Student: The target is a CsbD family protein from Nitrospirota: MNKEQFKGNWNQFKGEVKKKWGKFTDDELTQIEGDYDKFKGRAQELYGDQKEEVNKWTEDWQAKNQPVR

The starting binder is an antibody Fv: VH: QVQLVQSGAEVKKPGASVKVSCKASGYTFTSYSIHWVRQAPGQRLEWMGDISPKYGLTGYNQKFKGRVTITRDTSASTAYMELSSLRSEDTAVYYCARLKTDKFDSWGQGTLVTVSS VL: DIVMTQSPLSLPVTPGEPASISCRSRQSLLDILGYNGLAWYLQKPGQSPQLLIYKASNRASGVPDRFSGSGSGTDFTLKISRVEAEDVGVYYCFQLFQTPWTFGGGTKLEIK

This is the structural model for those sequences.
């Protein structure tokens, strides 16, 4: 995952995280502020051995939502 | 052996604050979040919020937002829950619990907080 | 908030007989991975809660096989095939599908 792309898409992505991954709170998504390491770390805590599914979903979303450059 | 040890019982007046501690041992403190759950007498358990210790990320049940603050001290392997503007309805046993994926697999012994005038 | 409703409120059982506890959520707890964010806890008198079942049907480590969980979506059941004296306490279902996480009202299991 490209960290700069992840941060740049954060506001749109944050909305999708809330819809799909209900264990995240709005409070912590606000605190993450597009920091990829914080997001991955939190996914590990909330989803454990399912964290790779969160990561895969994230990469798939980012690939589909790359802006025109 | 995973262990969560909480601070002792407290008696408070309405309008005061209380801060409960939860000291963790037997595991890497920064690897798992600590959650706070309370239980008023004869009532169901109620999730209050949590802290992710590595980055200090916090999440709160909206019911308590504005009155609850969850913090940690990683050097002491300790989490804290502070509840302000106490009311008689806040009389409860307050538990900390470690989340491992989708399991609260370790719980503190509970801390009775009594709010009375 | 996802409301969790348990029945019965009180469940007196003769030792050796089966017990069944129902939990219903107002909305589906089935996540996009196909897992239900539903757990069952037992709180024995004077003790902290202890985990029995996670993901609706998986027994936690050390939990006897007389405990089983079933159901999906909005309707969940905890069964005890043969109740023992050590099973007394209050049983709670708990959803960790969507924050705020919420517990059911509890079912008090008693030996009659």
């Amino acid at each position: 995952m490209n960290k700069e792309q992840f941060k740049g898409n954060w506001n749109q992505f944050k909305g999708e995280v809330k819809k799909k991954w209900g264990k995240f709170t709005d409070d912590e998504l606000t605190q993450i502020e597009g920091d990829y390491d914080k997001f991955k770390g939190r996914a590990q805590e909330l989803y454990g051995d399912q964290k790779e599914e969160v990561n895969k979903w994230t990469e798939d979303w980012q690939a589909k939502n790359q802006p025109v450059r | 052996q995973v262990q969560l040890v909480q601070s002792g019982a407290e008696v408070k007046k309405p309008g005061a604050s209380v801060k409960v501690s939860c000291k963790a041992s037997g595991y890497t403190f920064t690897s798992y979040s600590i959650h706070w759950v309370r239980q008023a007498p004869g009532q169901r358990l109620e999730w209050m919020g949590d802290i992710s210790p590595k980055y200090g990320l916090t999440g709160y049940n909206q019911k308590f937002k504005g009155r609850v603050t969850i913090t940690r001290d990683t050097s002491a392997s300790t989490a804290y829950m502070e509840l302000s503007s106490l009311r008689s309805e806040d009389t409860a046993v307050y538990y900390c619990a470690r989340l491992k994926t989708d399991k609260f697999d370790s719980w503190g012994q509970g801390t009775l907080v009594t709010v009375s005038s | 908030d996802i409301v969790m409703t348990q029945s019965p409120l009180s469940l007196p059982v003769t030792p050796g007989e089966p017990a069944s506890i129902s939990c219903r959520s107002r909305q589906s707890l089935l996540d996009i991975l196909g897992y239900n964010g539903l757990a069952w806890y037992l709180q024995k008198p004077g003790q902290s809660p202890q985990l029995l079942i996670y993901k609706a049907s998986n027994r936690a480590s050390g939990v006897p096989d007389r405990f089983s969980g079933s159901g999906s979506g909005t309707d969940f059941t905890l069964k005890i095939s043969r109740v023992e004296a050590e099973d007394v306490g209050v049983y709670y279902c708990f959803q960790l599908f969507q924050t705020p996480w919420t517990f059911g009202g509890g079912t008090k299991l008693e030996i009659k």

How does it sit?

Tutor: The structures and binding changes here all come from a computational model, not from measurement. Numbering runs sequentially along each chain; binder residues are marked heavy or light, and the rest are the target's.

In CDR-H2, heavy D50 forms a salt bridge with R42, heavy S52 hydrogen-bonds to E45, and heavy L57 lies against Q31, I32 and R42. CDR-L1 covers K20, W21, Q50 and E53, while CDR-L3 follows the loop from G22 to T25.

Student: After light L33V/W101F, how well does it bind?

Tutor: Better, by prediction, so this becomes the incumbent, the design that further edits build on. At light 33, valine keeps the leucine's contact with E53 but gives up W21 and Q50. At light 101, the smaller ring keeps K23 and leaves L46. Light T99 gains a hydrogen bond to K18, so less bulk may let CDR-L3 settle, though neither edit can take sole credit.

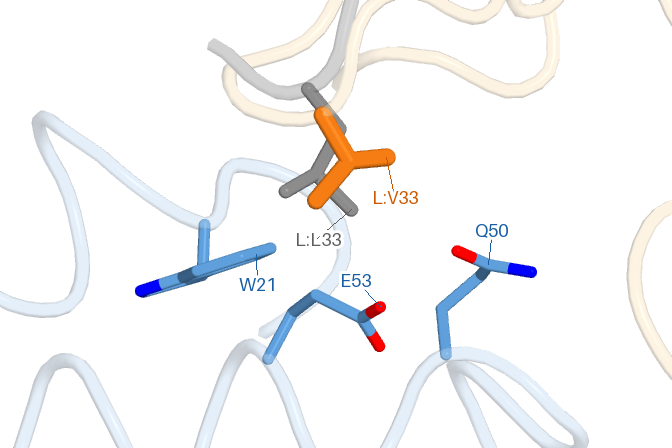
Light L33V near W21, Q50 and E53, with the old side chain gray, the new one orange and target residues blue. Each close-up shows one of several predicted models, with close polar atoms joined by dashes; some don't hold up in repeat predictions, and the text doesn't count them.

Student: Would heavy S52N/light L96N hurt the grip?

Tutor: Yes, predicted binding weakens sharply. Heavy S52 rests on R42 and bonds to E45, whereas light L96 only grazes K23. The variant has no reliable pose, so I can only suspect that asparagine fits the serine's spot poorly.

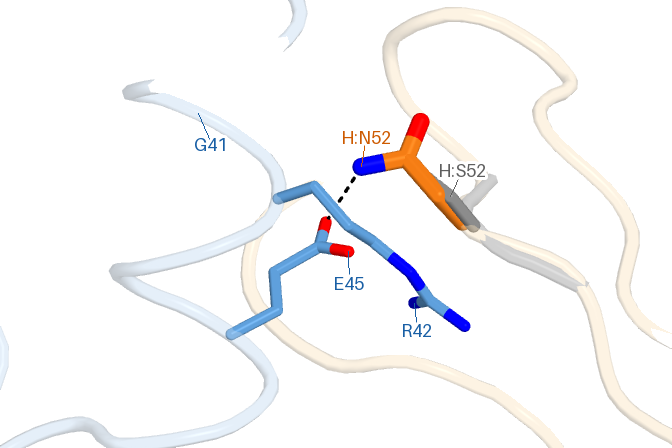
Heavy S52N near G41, R42 and E45.

Student: Does heavy T101G/light Q98E tighten or loosen the complex?

Tutor: Neither, in the model, and the incumbent stays. Glycine removes only glancing contacts, and glutamate lies against G22 as glutamine does. D49 gains a salt bridge with light K55 but also nears the like-charged heavy D102, effects that may cancel.

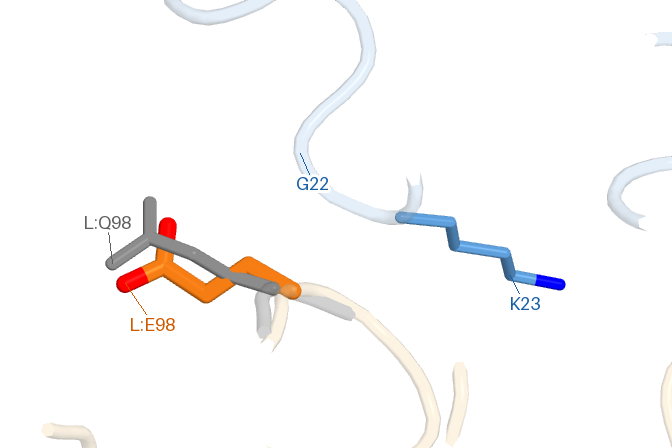
Light Q98E beside G22 and K23.

Student: Does heavy G59F/light F97A make the binder stick better?

Tutor: No, predicted binding is worse. Heavy G59 skims T25, D27 and E28; phenylalanine presses on E28 and R42, and heavy S52 loses its packing against R42. The ring may be crowding CDR-H2. Light 97 stays marginal either way.

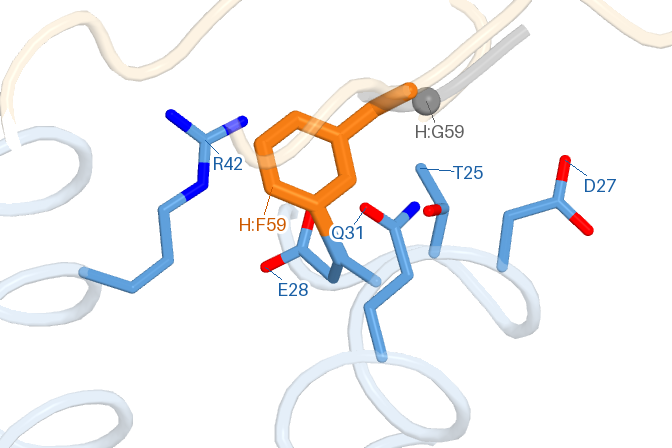
Heavy G59F among T25, D27, E28, Q31 and R42.

Student: How well does it bind after heavy S31N/light F101Y?

Tutor: About as well as the incumbent, the model predicts. Heavy 31 loses a faint touch on E45, and tyrosine meets K23 as phenylalanine does, with no evident benefit from its hydroxyl.

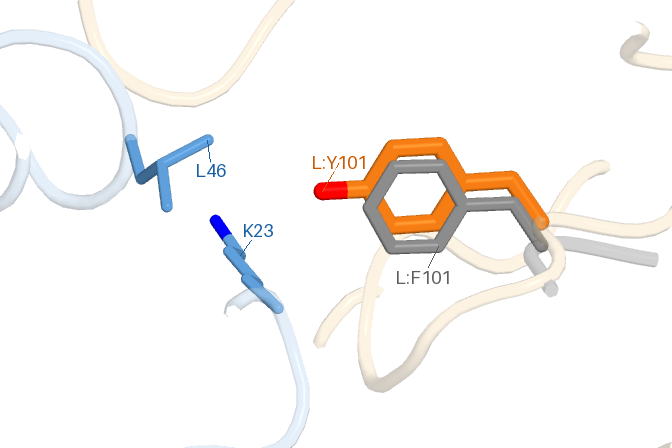
Light F101Y near K23 and L46.

Student: Would heavy S52T/Y55I weaken its hold?

Tutor: Yes, the predicted loss is large, with no trustworthy pose. In the incumbent, heavy S52 engages R42 and E45, and heavy Y55 lies over K38 and G41. Side chains that branch next to the backbone may fit badly against this helix, but either edit could be responsible.

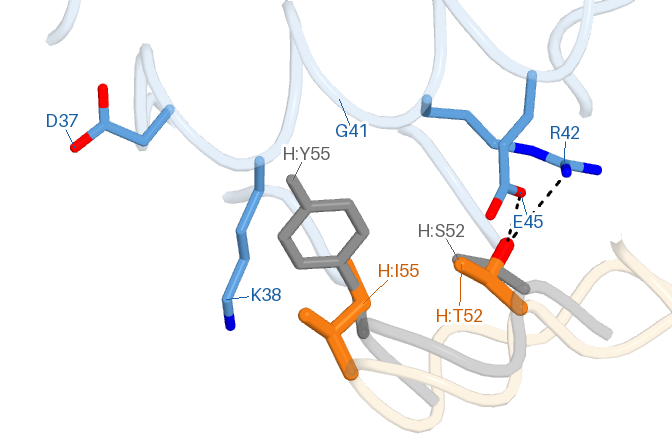
Heavy S52T/Y55I beside K38, G41, R42 and E45.

Student: Is the complex tighter or looser with heavy G59H/light L96Q?

Tutor: The modelled complex is far looser. Both positions go from scant contact to hydrogen bonding, histidine with T25, E28 and the K23 backbone, and light Q96 with K23. But heavy Y60 loses its backbone bond to D27, and heavy L99 leaves L46. The new bonds may come at the expense of the surrounding fit.

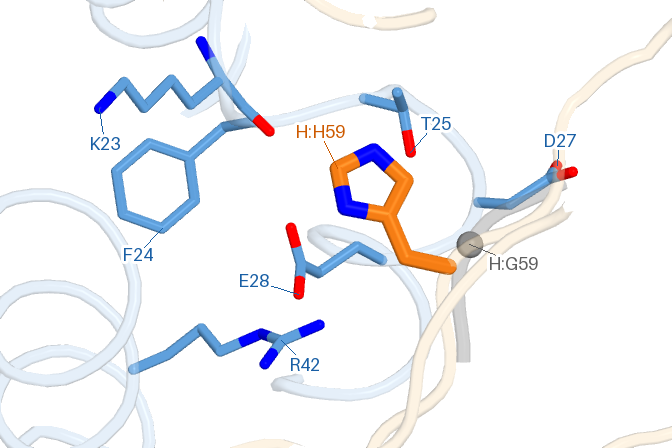
Heavy G59H near K23, T25, D27 and E28.

Student: Does heavy G59K/light L96Y improve binding?

Tutor: No, it is predicted to worsen it. Lysine reaches T25 and E28 but brings positive charge near R42, and the hydrogen bonds from the heavy T58 side chain to Q31 and the heavy Y60 backbone to D27 disappear. Light 96 still only brushes K23.

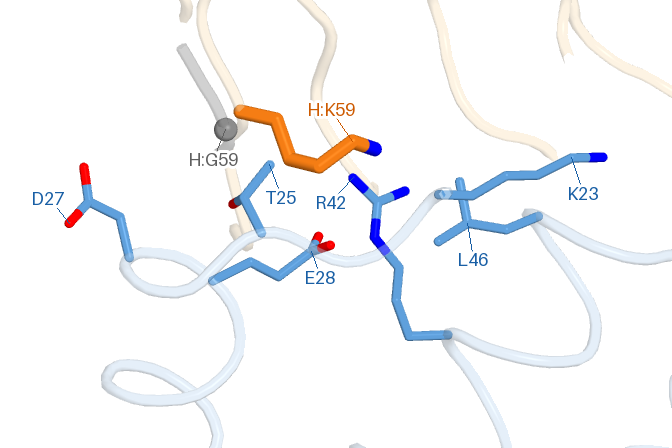
Heavy G59K near T25, D27, E28 and R42.

Student: How does it fare after heavy G59Y/light F101W?

Tutor: Much less well, by prediction, and there is no dependable pose to inspect. The starting design accommodates this tryptophan against K23, so I suspect the tyrosine, which puts a large ring where glycine skims the target.

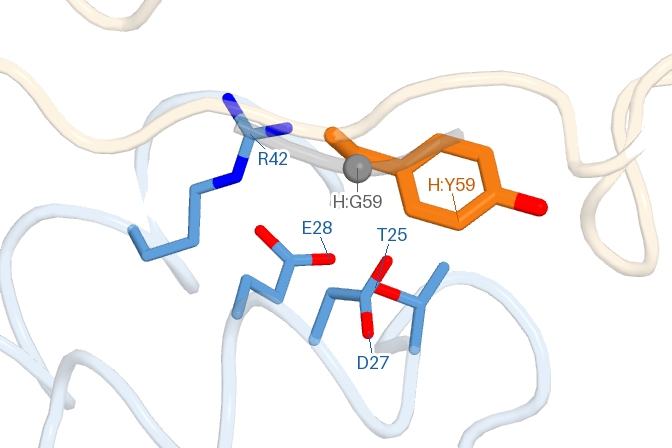
Heavy G59Y near T25, D27, E28 and R42.

Student: Would heavy G56D/light F97T hurt the grip?

Tutor: No, predicted binding improves, and this becomes the incumbent. Before and after, heavy 56 hardly reaches Q31, and light 97 hardly reaches G22 and K23, so their own contacts don't explain it. The benefit may be indirect: heavy T58 gains a backbone bond with E28, heavy T101 meets Y47, and light V33 meets Q50.

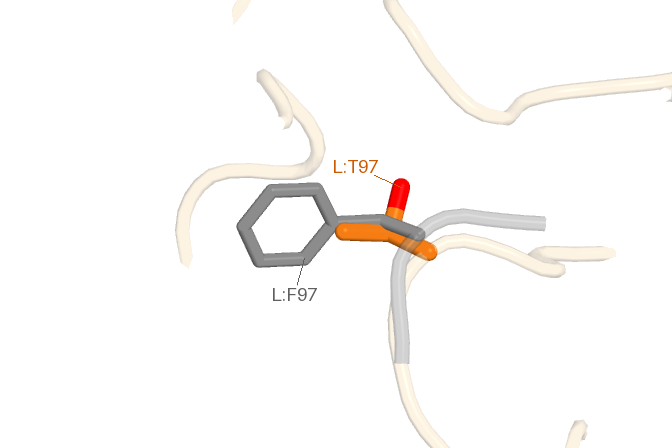
Light F97T, with no target residue close enough to draw.

Student: Does heavy Y55F/light I32Q tighten or loosen things?

Tutor: Neither; modelled binding is about level, and the incumbent stays. Phenylalanine keeps the tyrosine's contacts with K38, G41 and E45, suggesting the hydroxyl is dispensable. Glutamine covers K20 and W21 as isoleucine does, adding a bond to the K20 backbone without apparent gain.

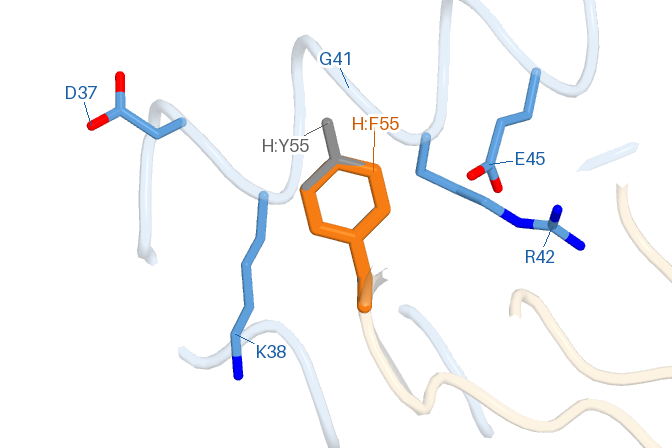
Heavy Y55F beside K38, G41 and E45.

Student: Does heavy T30K/S33E make it stick better?

Tutor: No, predicted binding is far worse, and no credible pose emerges. Heavy T30 and heavy S33 only brush E45 and R42, respectively. The new charges look complementary, but glutamate may sit uncomfortably near heavy D50 and E28, both acidic.

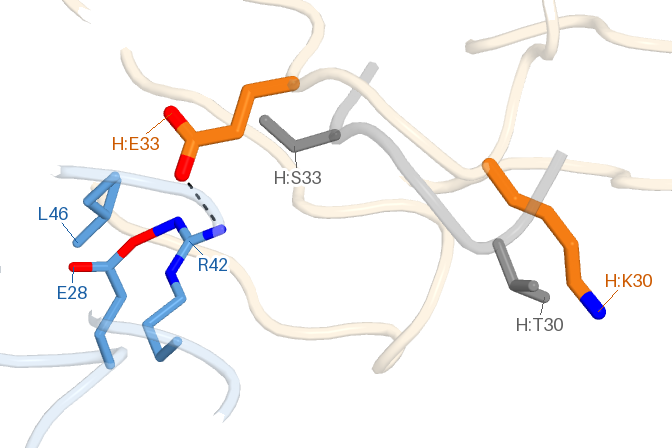
Heavy T30K/S33E with E28, R42 and L46.

Student: After heavy Y55N/T58I, how well does it bind?

Tutor: Less well, the model predicts. Asparagine keeps K38 but loses the ring's contacts with G41 and E45. Isoleucine lacks the hydroxyl that bonds to Q31, and the backbone bond with E28 goes too. Either loss could matter.

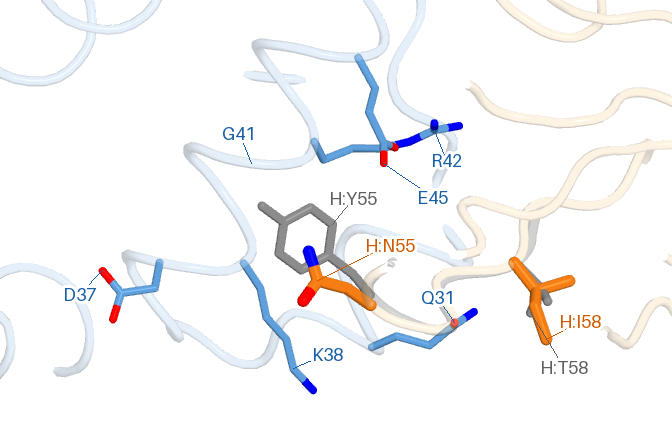
Heavy Y55N/T58I near Q31, K38, G41 and E45.

Student: Would heavy Y55F/light V33S weaken the hold?

Tutor: No, binding is expected to hold steady, leaving the incumbent in place. The ring again keeps its contacts. Serine trades the valine's packing on E53 for hydrogen bonds to Q50 and E53, apparently an even exchange.

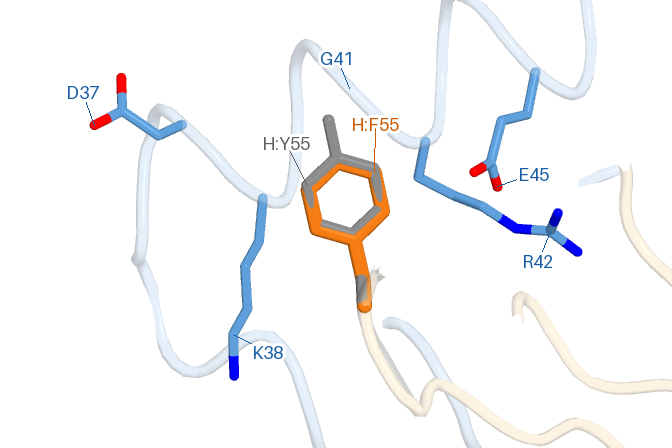
Heavy Y55F with D37, K38, G41, R42 and E45.

Student: Does light I32P/Q98S tighten or loosen the complex?

Tutor: It tightens the modelled complex and becomes the incumbent. Proline keeps the isoleucine's contacts with K20 and W21 and may stiffen CDR-L1. Serine stays against G22 and adds a hydrogen bond to K18 that glutamine does not make. Their contributions can't be separated.

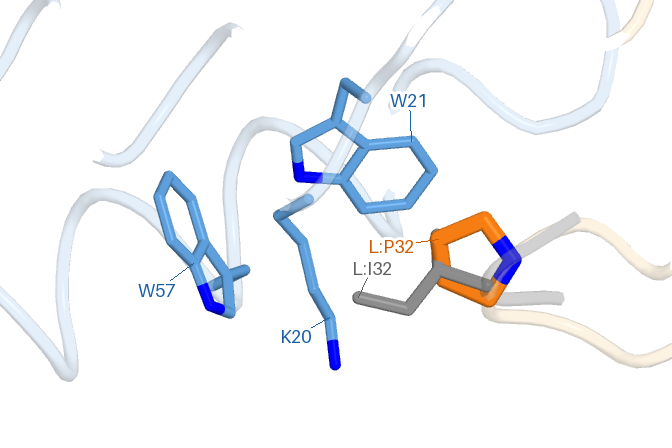
Light I32P near K20, W21 and W57.

Student: Does heavy G59S/light D31P help it stick?

Tutor: No, predicted binding falls. Serine adds hydrogen bonds to T25 and E28, but light 31 loses its faint contact with Q50, light P32 comes off W21, and heavy T101 loses a backbone bond to K23. Adjacent prolines may distort CDR-L1, or even serine may be too much at heavy 59.

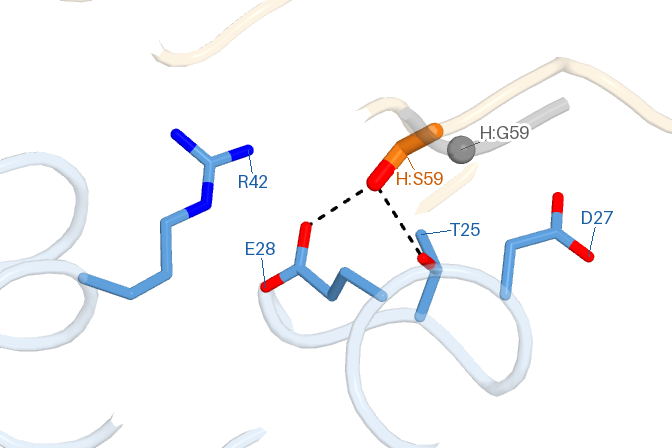
Heavy G59S near T25, D27, E28 and R42.

Student: How well does it bind after light V33T/Y35M?

Tutor: About as well as before, by prediction, so the incumbent stands. Threonine keeps Q50 and E53 and adds W21, while methionine gives up the tyrosine's contact with Q50. The two may offset each other.

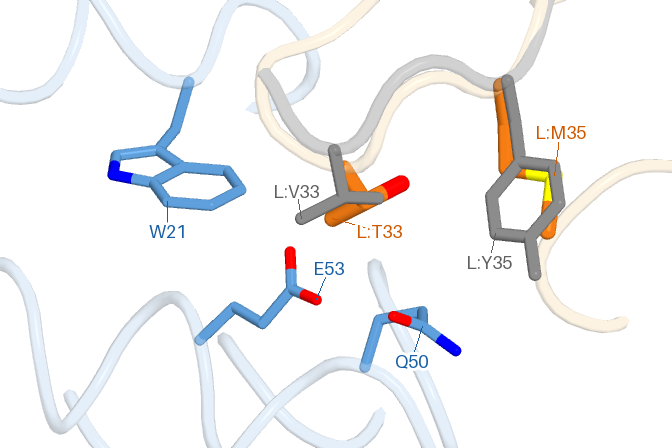
Light V33T/Y35M near W21, Q50 and E53.

Student: Which design is best overall?

Tutor: The one carrying heavy G56D and light I32P/L33V/F97T/Q98S/W101F. It has a confidently modelled interface and is predicted to bind far better than the start: VH: QVQLVQSGAEVKKPGASVKVSCKASGYTFTSYSIHWVRQAPGQRLEWMGDISPKYDLTGYNQKFKGRVTITRDTSASTAYMELSSLRSEDTAVYYCARLKTDKFDSWGQGTLVTVSS VL: DIVMTQSPLSLPVTPGEPASISCRSRQSLLDPVGYNGLAWYLQKPGQSPQLLIYKASNRASGVPDRFSGSGSGTDFTLKISRVEAEDVGVYYCFQLTSTPFTFGGGTKLEIK

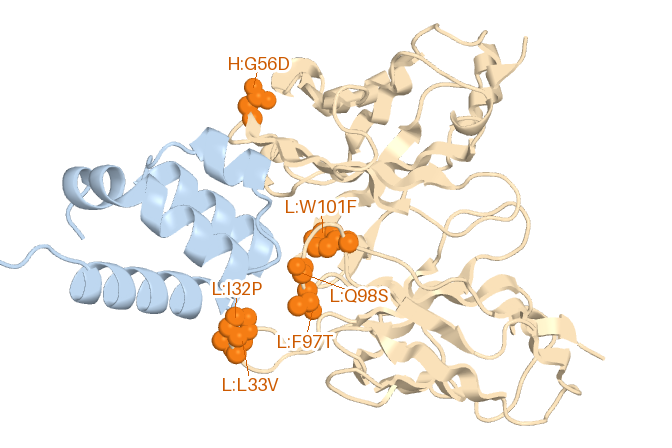
The whole final complex, with the target pale blue, the binder pale orange and side chains that differ from the start as orange spheres.

Student: What does this target want from a binder?

Tutor: The predictions favor preserving the CDR-H2 contacts: an acid at heavy 50 for R42, serine at heavy 52 for E45, an aromatic ring at heavy 55 over K38 and G41, leucine at heavy 57, and a hydroxyl at heavy 58 for Q31. Heavy 56 accepts aspartate.

On the light chain they favor reduced bulk: proline at light 32 against K20 and W21, a small residue at light 33 facing Q50 and E53, small polar residues at light 97 to 99 along K18 and the neighboring target loop, and phenylalanine or tyrosine at light 101 against K23.

They disfavor replacing heavy G59, since every design that does so fares worse, even when it adds hydrogen bonds. Larger residues at heavy 52 and the charged pair at heavy 30 and 33 also look best avoided. Because the edits come in pairs, these preferences for single positions remain inferences.